The target is cystatin-B from Cypriniformes.

Target sequence: MSMNMGWKEEEDASPDVQKFCNEVKASIEKKLGKKSIYNAINFRAVETKILYIAKVHVGNNECVHLKMSQSLPCYGGEVKLEQFQYPKSKEDDIEPF

Starting nanobody, numbered sequentially along the chain: EVQLVESGGGLVQPGGSLTLSCAASGSDDIFLLMAWYRQAPGKKRELVAGIGLLGYPQYMDSVKGRFTISRDNAKNSVYLQMNSLRAEDTAVYYCAARSGTERGGLDYWGQGTLVTVSS

Co-folded model of the target and the binder:
């Protein structure tokens, strides 16, 4: 119950979400090694839209769950990788972390 | 070539409303950030409102509650609904956008649209 406080249900990824994930691709590849596949599957966002967790398929039947934020416009609006969980499978639901 | 074109400016009485629109042409890319800035005579250009790729908004304090920013990524467009307008809102309003994560600024700027609030 408390784990889902303020988090919306999973939604299918859109081209918008894919672009959002692309902004942190270099960051996650620095940690995990280069990936030949990087396709957003679905995501969850908090109601305030300040935090997002996306499930991204990275090949070999593996996914990464990316926790991301976008900085305020006055700070340039950069997309930041806050935390991640890896490895995950396509069957693993996004659990807020 | 990317071009941002503002529209919706004009003369309005205090308490009135205007909707500013900005459409981007020449790009299929979705902008990381879109924003409205304004510049009044003798003043520095200031951020009025900005909106992130997935809809996270920011407003300057003096417009919070009166202005609403929104975007339509399918149309590469950003909007500013301005309600309860005051004389101090008189300015040239500029649309701006950022396509990448490169530090330091906005990549594209429109030519501006004049909003005059006068009785």
């Amino acid at each position: 119950m408390s784990m889902n406080m303020g988090w919306k249900e999973e939604e299918d990824a859109s081209p918008d979400v894919q672009k959002f994930c692309n902004e942190v691709k270099a960051s996650i590849e620095k940690k995990l090694g280069k990936k030949s596949i990087y396709n957003a599957i679905n995501f969850r966002a908090v109601e305030t839209k300040i935090l997002y967790i996306a499930k991204v398929h990275v090949g070999n039947n593996e996914c990464v769950h990316l926790k991301m934020s976008q900085s305020l416009p006055c700070y340039g609006g950069e997309v930041k990788l806050e935390q991640f969980q890896y490895p995950k499978s396509k069957e693993d639901d996004i659990e807020p972390f | 070539e990317v071009q941002l074109v503002e529209s919706g400016g004009g003369l309005v009485q205090p308490g009135g409303s205007l909707t500013l629109s900005c459409a981007a042409s020449g790009s299929d890319d979705i902008f990381l950030l879109m924003a409205w800035y304004r510049q009044a005579p003798g003043k520095k250009r200031e951020l009025v409102a900005g909106i992130g790729l997935l809809g996270y908004p920011q407003y300057m304090d003096s417009v919070k509650g009166r202005f609403t920013i929104s975007r339509d990524n399918a149309k590469n467009s950003v909007y500013l609904q301005m309600n309860s307008l005051r004389a101090e809102d008189t300015a040239v309003y500029y649309c701006a956008a950022r396509s990448g994560t490169e530090r330091g600024g906005l990549d594209y700027w429109g030519q501006g649209t004049l909003v005059t609030v006068s009785s």

Every structure and outcome described here is computed, and none has been measured.

## Candidate 1

The Leu53Gly and Thr101Gly swaps are predicted to hurt binding severely relative to the starting design, the first parent. In CDR2, Leu53 rests against target Lys19 and Phe20 and makes a backbone hydrogen bond to Gln70, whereas glycine only grazes this surface. In CDR3, Gly101 trades packing on target Glu23 for a backbone hydrogen bond. Lost hydrophobic contact is a plausible cause, although the swaps are not tested separately.

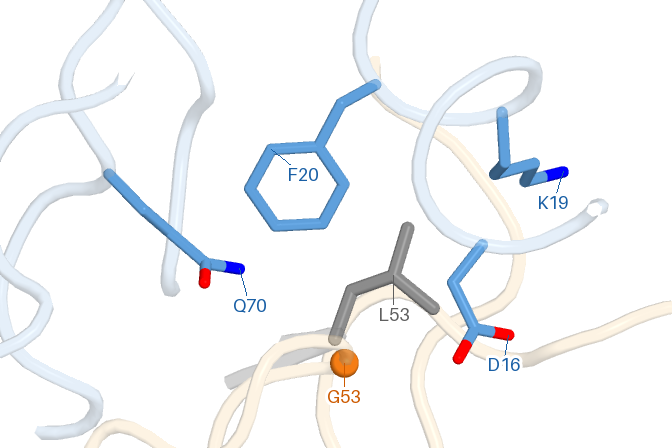
Leu53Gly, with the old side chain in gray, the new in orange, and target Asp16, Lys19, Phe20 and Gln70 in blue. In every panel, a dashed line is a polar contact in that particular model; the description keeps to bonds found in a majority of the models.

## Candidate 2

The predicted affinity conferred by Leu32Gln and Arg98Asn trails far behind that of the parent. In CDR1, Gln32 keeps the leucine's contacts and adds hydrogen bonds to target Glu23 and the Lys19 backbone. In CDR3, the shorter Asn98 loses the arginine's hydrogen bond to the backbone of target Gly76. The new polar contacts apparently fail to repay what the pair gives up.

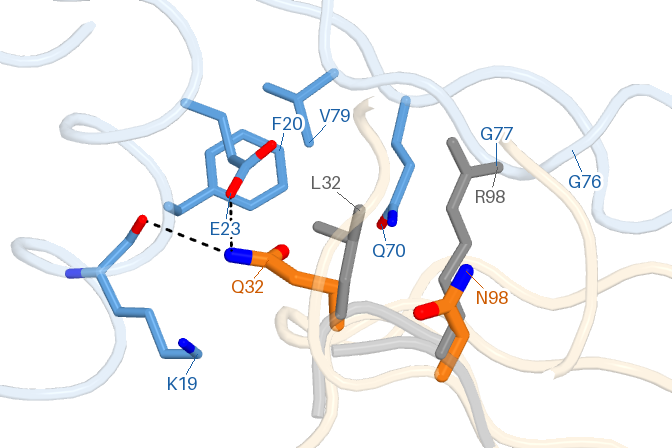
Leu32Gln and Arg98Asn with target Lys19, Glu23, Gln70 and Gly76.

## Candidate 3

The Gly50Phe variant is expected to lose much of its affinity. This CDR2 glycine only brushes target Pro73, while phenylalanine packs against both Leu72 and Pro73. However, binder Leu33, Leu47 and Tyr56 lose their respective contacts with target Pro73, Cys74 and Leu72, suggesting that the ring displaces its neighbors.

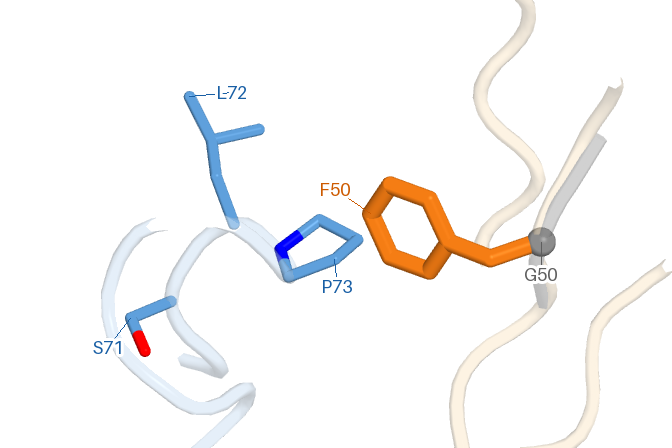
Gly50Phe with target Ser71, Leu72 and Pro73.

## Candidate 4

With Leu32His and Arg98Asn in place, the binder is predicted to underperform the parent. His32 preserves the leucine's contacts with target Glu23 and Gln70, but Asn98 again finds no stable partner, and binder Thr101 leaves Glu23. Arg98Asn is common to both losses, though never isolated. The milder decline here suggests that position 32 tolerates histidine better than glutamine.

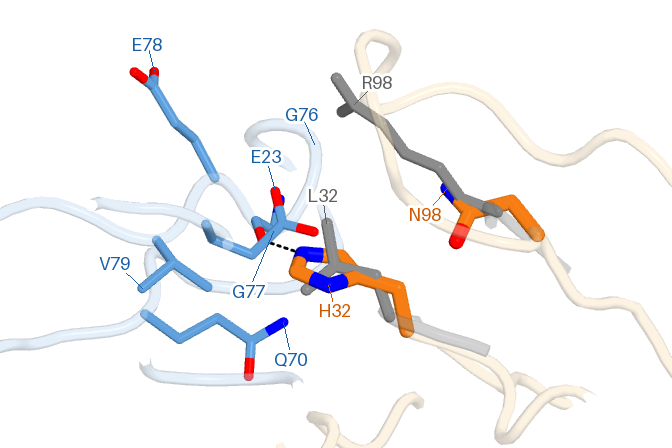
Leu32His and Arg98Asn with target Glu23, Gln70 and Gly76.

## Candidate 5

The Leu33Ile and Gly52His swaps sharply reduce computed binding. In CDR1, Ile33 extends the contact with target Pro73 to Gly76 and Gly77. In CDR2, where glycine hardly meets the target, His52 packs against Gln70 and Pro73 and hydrogen-bonds to the Ser71 backbone. Binder Leu53 and Thr101 lose contacts with target Gln70 and Glu23, respectively, but the contacts do not clearly explain so large a decline.

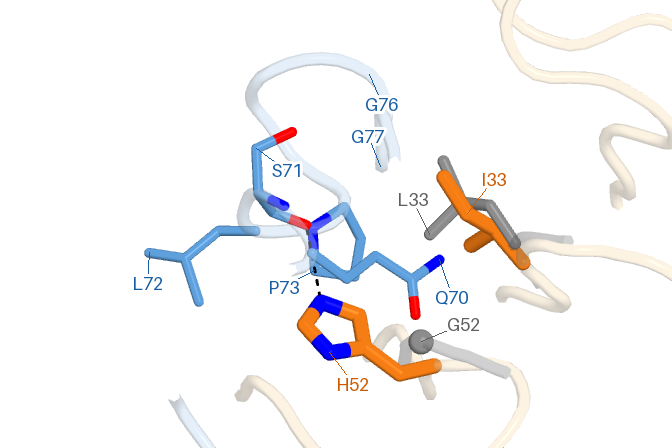
Leu33Ile and Gly52His with target Gln70, Ser71, Pro73, Gly76 and Gly77.

## Candidate 6

The modeled affinity with Gly50Asn falls far short of the parent's. Asparagine, like glycine, only skims target Pro73, yet binder Leu33, Leu47 and Tyr56 lose the same contacts as with phenylalanine. The same disruption from two dissimilar side chains suggests a lack of room at binder position 50.

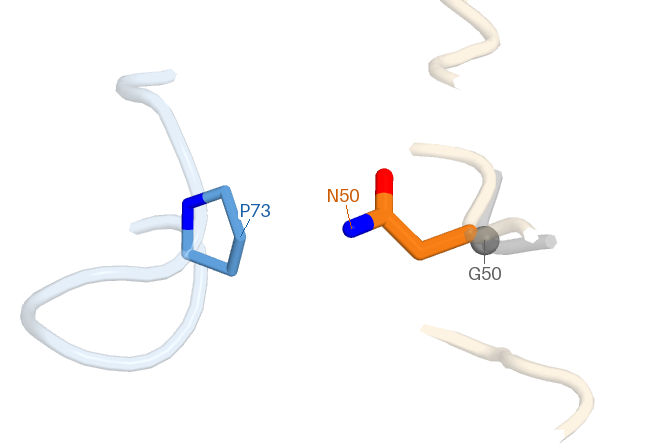
Gly50Asn with target Pro73.

## Candidate 7

The variant carrying Leu54Ile and Gln58Tyr, both in CDR2, is predicted to lose affinity. Ile54 retains target Phe20 and Tyr52 but shifts from Asp16 and Val17 in the helix toward Ser69 and Gln70. Tyr58 gives up the glutamine's packing on target Leu72 and its hydrogen bond to the Cys74 backbone. Binder Tyr56 also loses its packing, so the pair may unsettle the intervening loop.

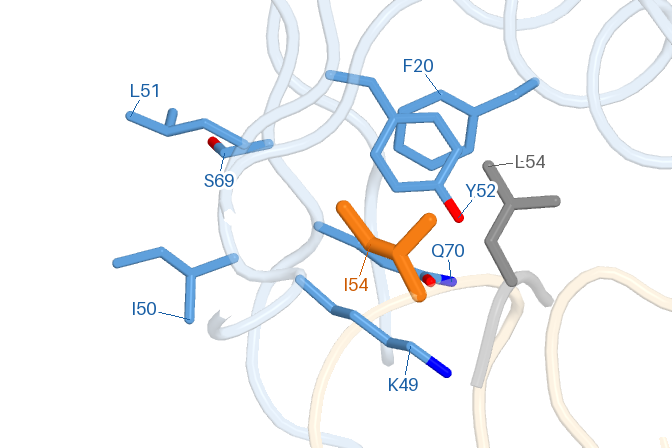
Leu54Ile with target Phe20, Tyr52, Ser69 and Gln70.

## Candidate 8

With Leu33Phe and Thr101Ser in place, the binder is predicted to outperform the parent. Leu33 packs only against target Pro73, whereas Phe33 also covers Gly76 and Gly77, whose exposed backbone may suit a flat ring. Ser101 replaces threonine's packing on target Glu23 with backbone and side-chain hydrogen bonds. Either swap could account for the gain, and both pass into the new parent.

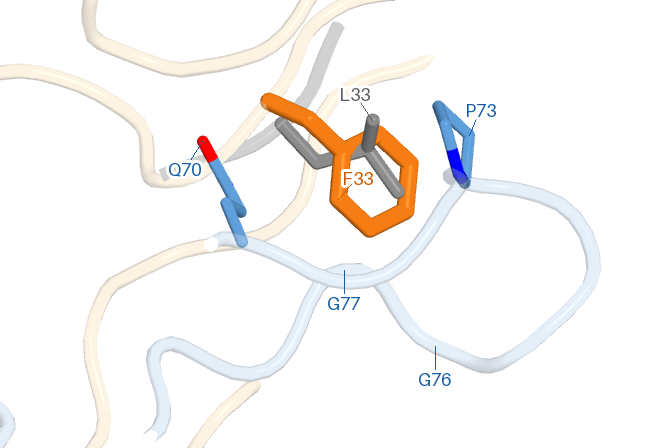
Leu33Phe with target Gln70, Pro73, Gly76 and Gly77.

## Candidate 9

The Gly55Thr swap in CDR2 is predicted to hurt binding greatly. Like glycine, threonine makes only glancing contact near target Lys49 and Tyr52. The adjacent binder Tyr56, however, leaves target Ile50 and Leu72 for Thr48. Glycine may permit a backbone conformation that holds this tyrosine against its hydrophobic partners.

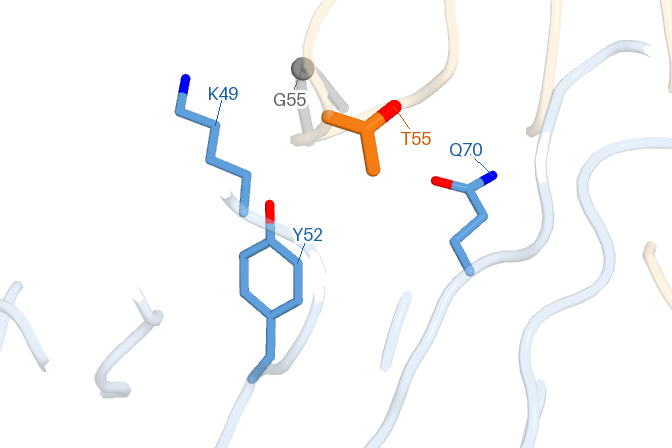
Gly55Thr with target Lys49, Tyr52 and Gln70.

## Candidate 10

The computed affinity conferred by Phe33Tyr and Glu102Trp trails that of the parent. Tyr33 keeps target Pro73 but loses Gly76 and Gly77, and binder Gln58 releases target Cys74. In CDR3, Trp102 replaces a salt bridge to target Lys19 with packing on Lys19 and Glu23. The added hydroxyl, the lost charge pair or both could be responsible.

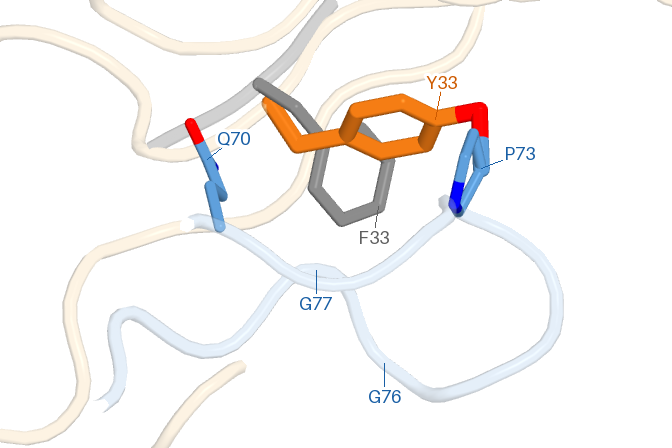
Phe33Tyr with target Gln70, Pro73, Gly76 and Gly77.

## Candidate 11

The variant with Gln58Glu and Ser99Glu is expected to lose affinity. Glu58 retains the glutamine's contacts with target Leu72, Pro73 and Cys74, and CDR3 position 99 has no persistent contact before or after. The contacts leave this result unexplained, although bringing extra negative charge near the interface may carry a cost.

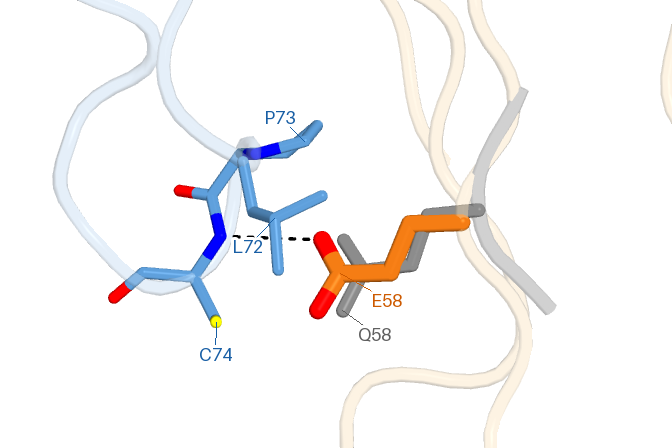
Gln58Glu with target Leu72, Pro73 and Cys74.

## Candidate 12

With Gly55Arg and Tyr56Phe in place, the binder is predicted to underperform the parent by a wide margin. Unlike glycine, Arg55 packs against target Gln70 and forms a backbone hydrogen bond to target Tyr52. Phe56 keeps target Lys49 but loses Ile50 and Leu72. The same partners are lost with Gly55Thr, which points to removal of the glycine without excluding a role for the missing hydroxyl.

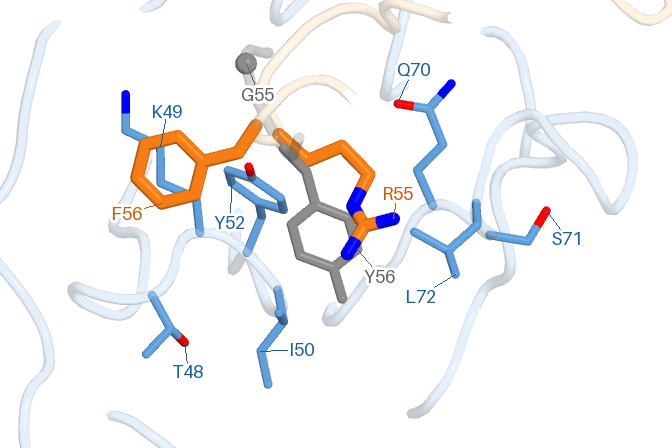
Gly55Arg and Tyr56Phe with target Lys49, Ile50, Tyr52, Gln70 and Leu72.

## Candidate 13

The Gly100Lys swap in CDR3 weakens modeled binding. Glycine lightly touches target Lys19 and Glu23, while lysine forms no lasting contact, even with the oppositely charged glutamate. Binder Ser101 loses its backbone hydrogen bond to Glu23, and framework Leu47 leaves target Cys74, perhaps because the loop shifts to accommodate the long side chain.

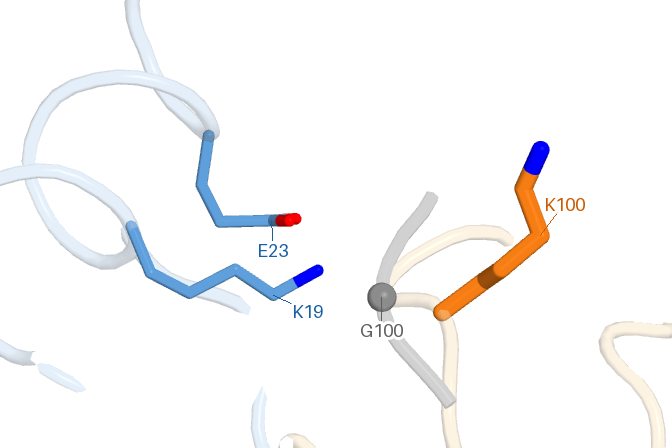
Gly100Lys with target Lys19 and Glu23.

## Candidate 14

The predicted affinity conferred by Gly52Leu exceeds that of the parent. Where glycine scarcely reaches target Gln70, leucine packs against Ile50, Gln70, Leu72 and Pro73. It appears to fill a largely nonpolar space, outweighing losses that include the backbone hydrogen bond from binder Leu53 to Gln70. The more polar histidine of candidate 5 may fit less well, though it is only tested alongside another swap. A salt bridge also forms between binder Asp29 and target Lys19, but its presence in candidates 9 to 13 makes it an unlikely explanation. Gly52Leu is carried into the new parent.

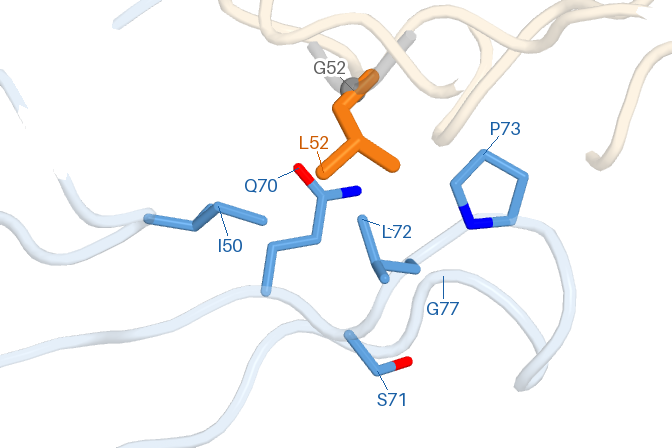
Gly52Leu with target Ile50, Gln70, Leu72 and Pro73.

## Candidate 15

The Leu53Ile and Gly100Ser variant is expected to keep roughly the parent's affinity. Ile53 stays on target Phe20 while exchanging Asp16 for Lys19, and Ser100, like glycine, only grazes target Glu23. These conservative swaps seem to leave the surrounding interface intact, and neither is adopted.

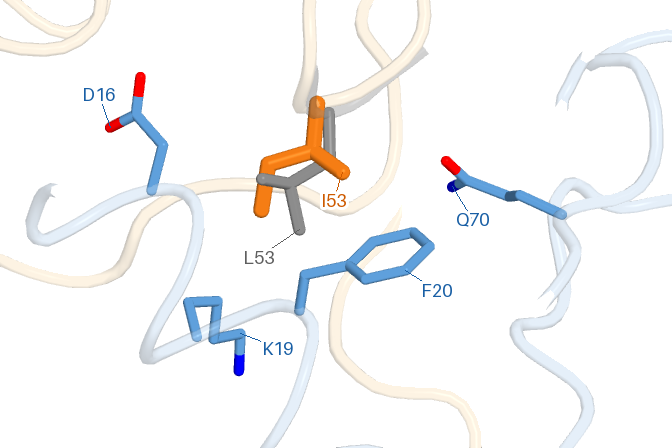
Leu53Ile with target Asp16, Lys19, Phe20 and Gln70.

## Candidate 16

With Phe33Leu and Gln58Glu in place, the binder underperforms the parent in the predictions. Leu33 retains target Pro73 and Gly76 but loses Gly77, while binder Glu58 and Leu52 both lose target Leu72. New packing by binder Ile30 and Leu32 apparently does not compensate. The result agrees with candidates 8 and 11 but isolates neither swap.

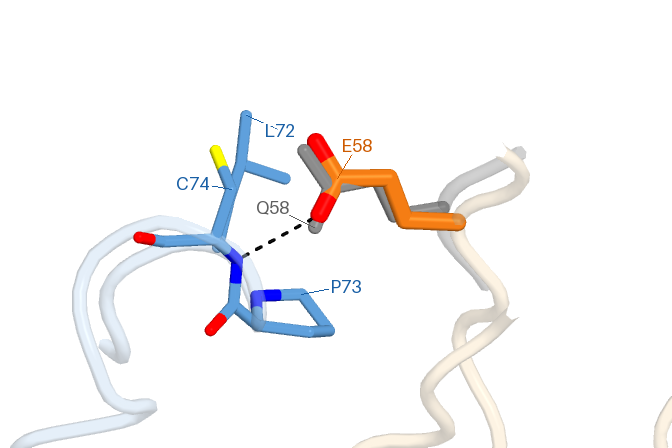
Gln58Glu with target Leu72, Pro73 and Cys74.

## The final design and the target's preferences

The best design is candidate 14, which carries Leu33Phe, Gly52Leu and Thr101Ser. It is predicted to bind far better than the starting nanobody, with a confidently modeled interface.

Final sequence: EVQLVESGGGLVQPGGSLTLSCAASGSDDIFLFMAWYRQAPGKKRELVAGILLLGYPQYMDSVKGRFTISRDNAKNSVYLQMNSLRAEDTAVYYCAARSGSERGGLDYWGQGTLVTVSS

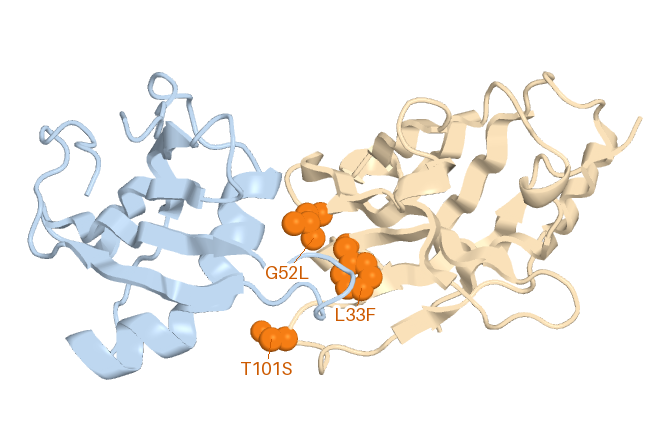
The final complex, with the target in pale blue, the binder in pale orange and the changed side chains as orange spheres.

The predictions favor a binder that engages both the target's helix, from Asp16 to Glu23, and its loop, from Leu72 to Gly77. On the helix, they favor aliphatic side chains at binder positions 53 and 54 against target Phe20, with leucine or isoleucine at 53 and preferably leucine at 54. Binder Leu32 and a small hydrogen-bonding Ser101 meet target Glu23, while binder Asp29 and Asn73 supply polar partners for target Lys19 and Asp16, respectively.

At the target's loop, leucine at binder position 52 has the clearest support, as the only gain from a single swap. Paired swaps also favor the binder's Phe33 over target Pro73 and the nearby glycines, its neutral Gln58 at the Cys74 backbone, and its long Arg98 at the Gly76 backbone.

The predictions disfavor replacing binder Gly50 or Gly55, placing lysine at 100 and, less certainly, introducing glutamate at 58. Added bulk appears useful where it fills vacant space, and costly where it draws binder Tyr56 away from target Ile50 or Leu72.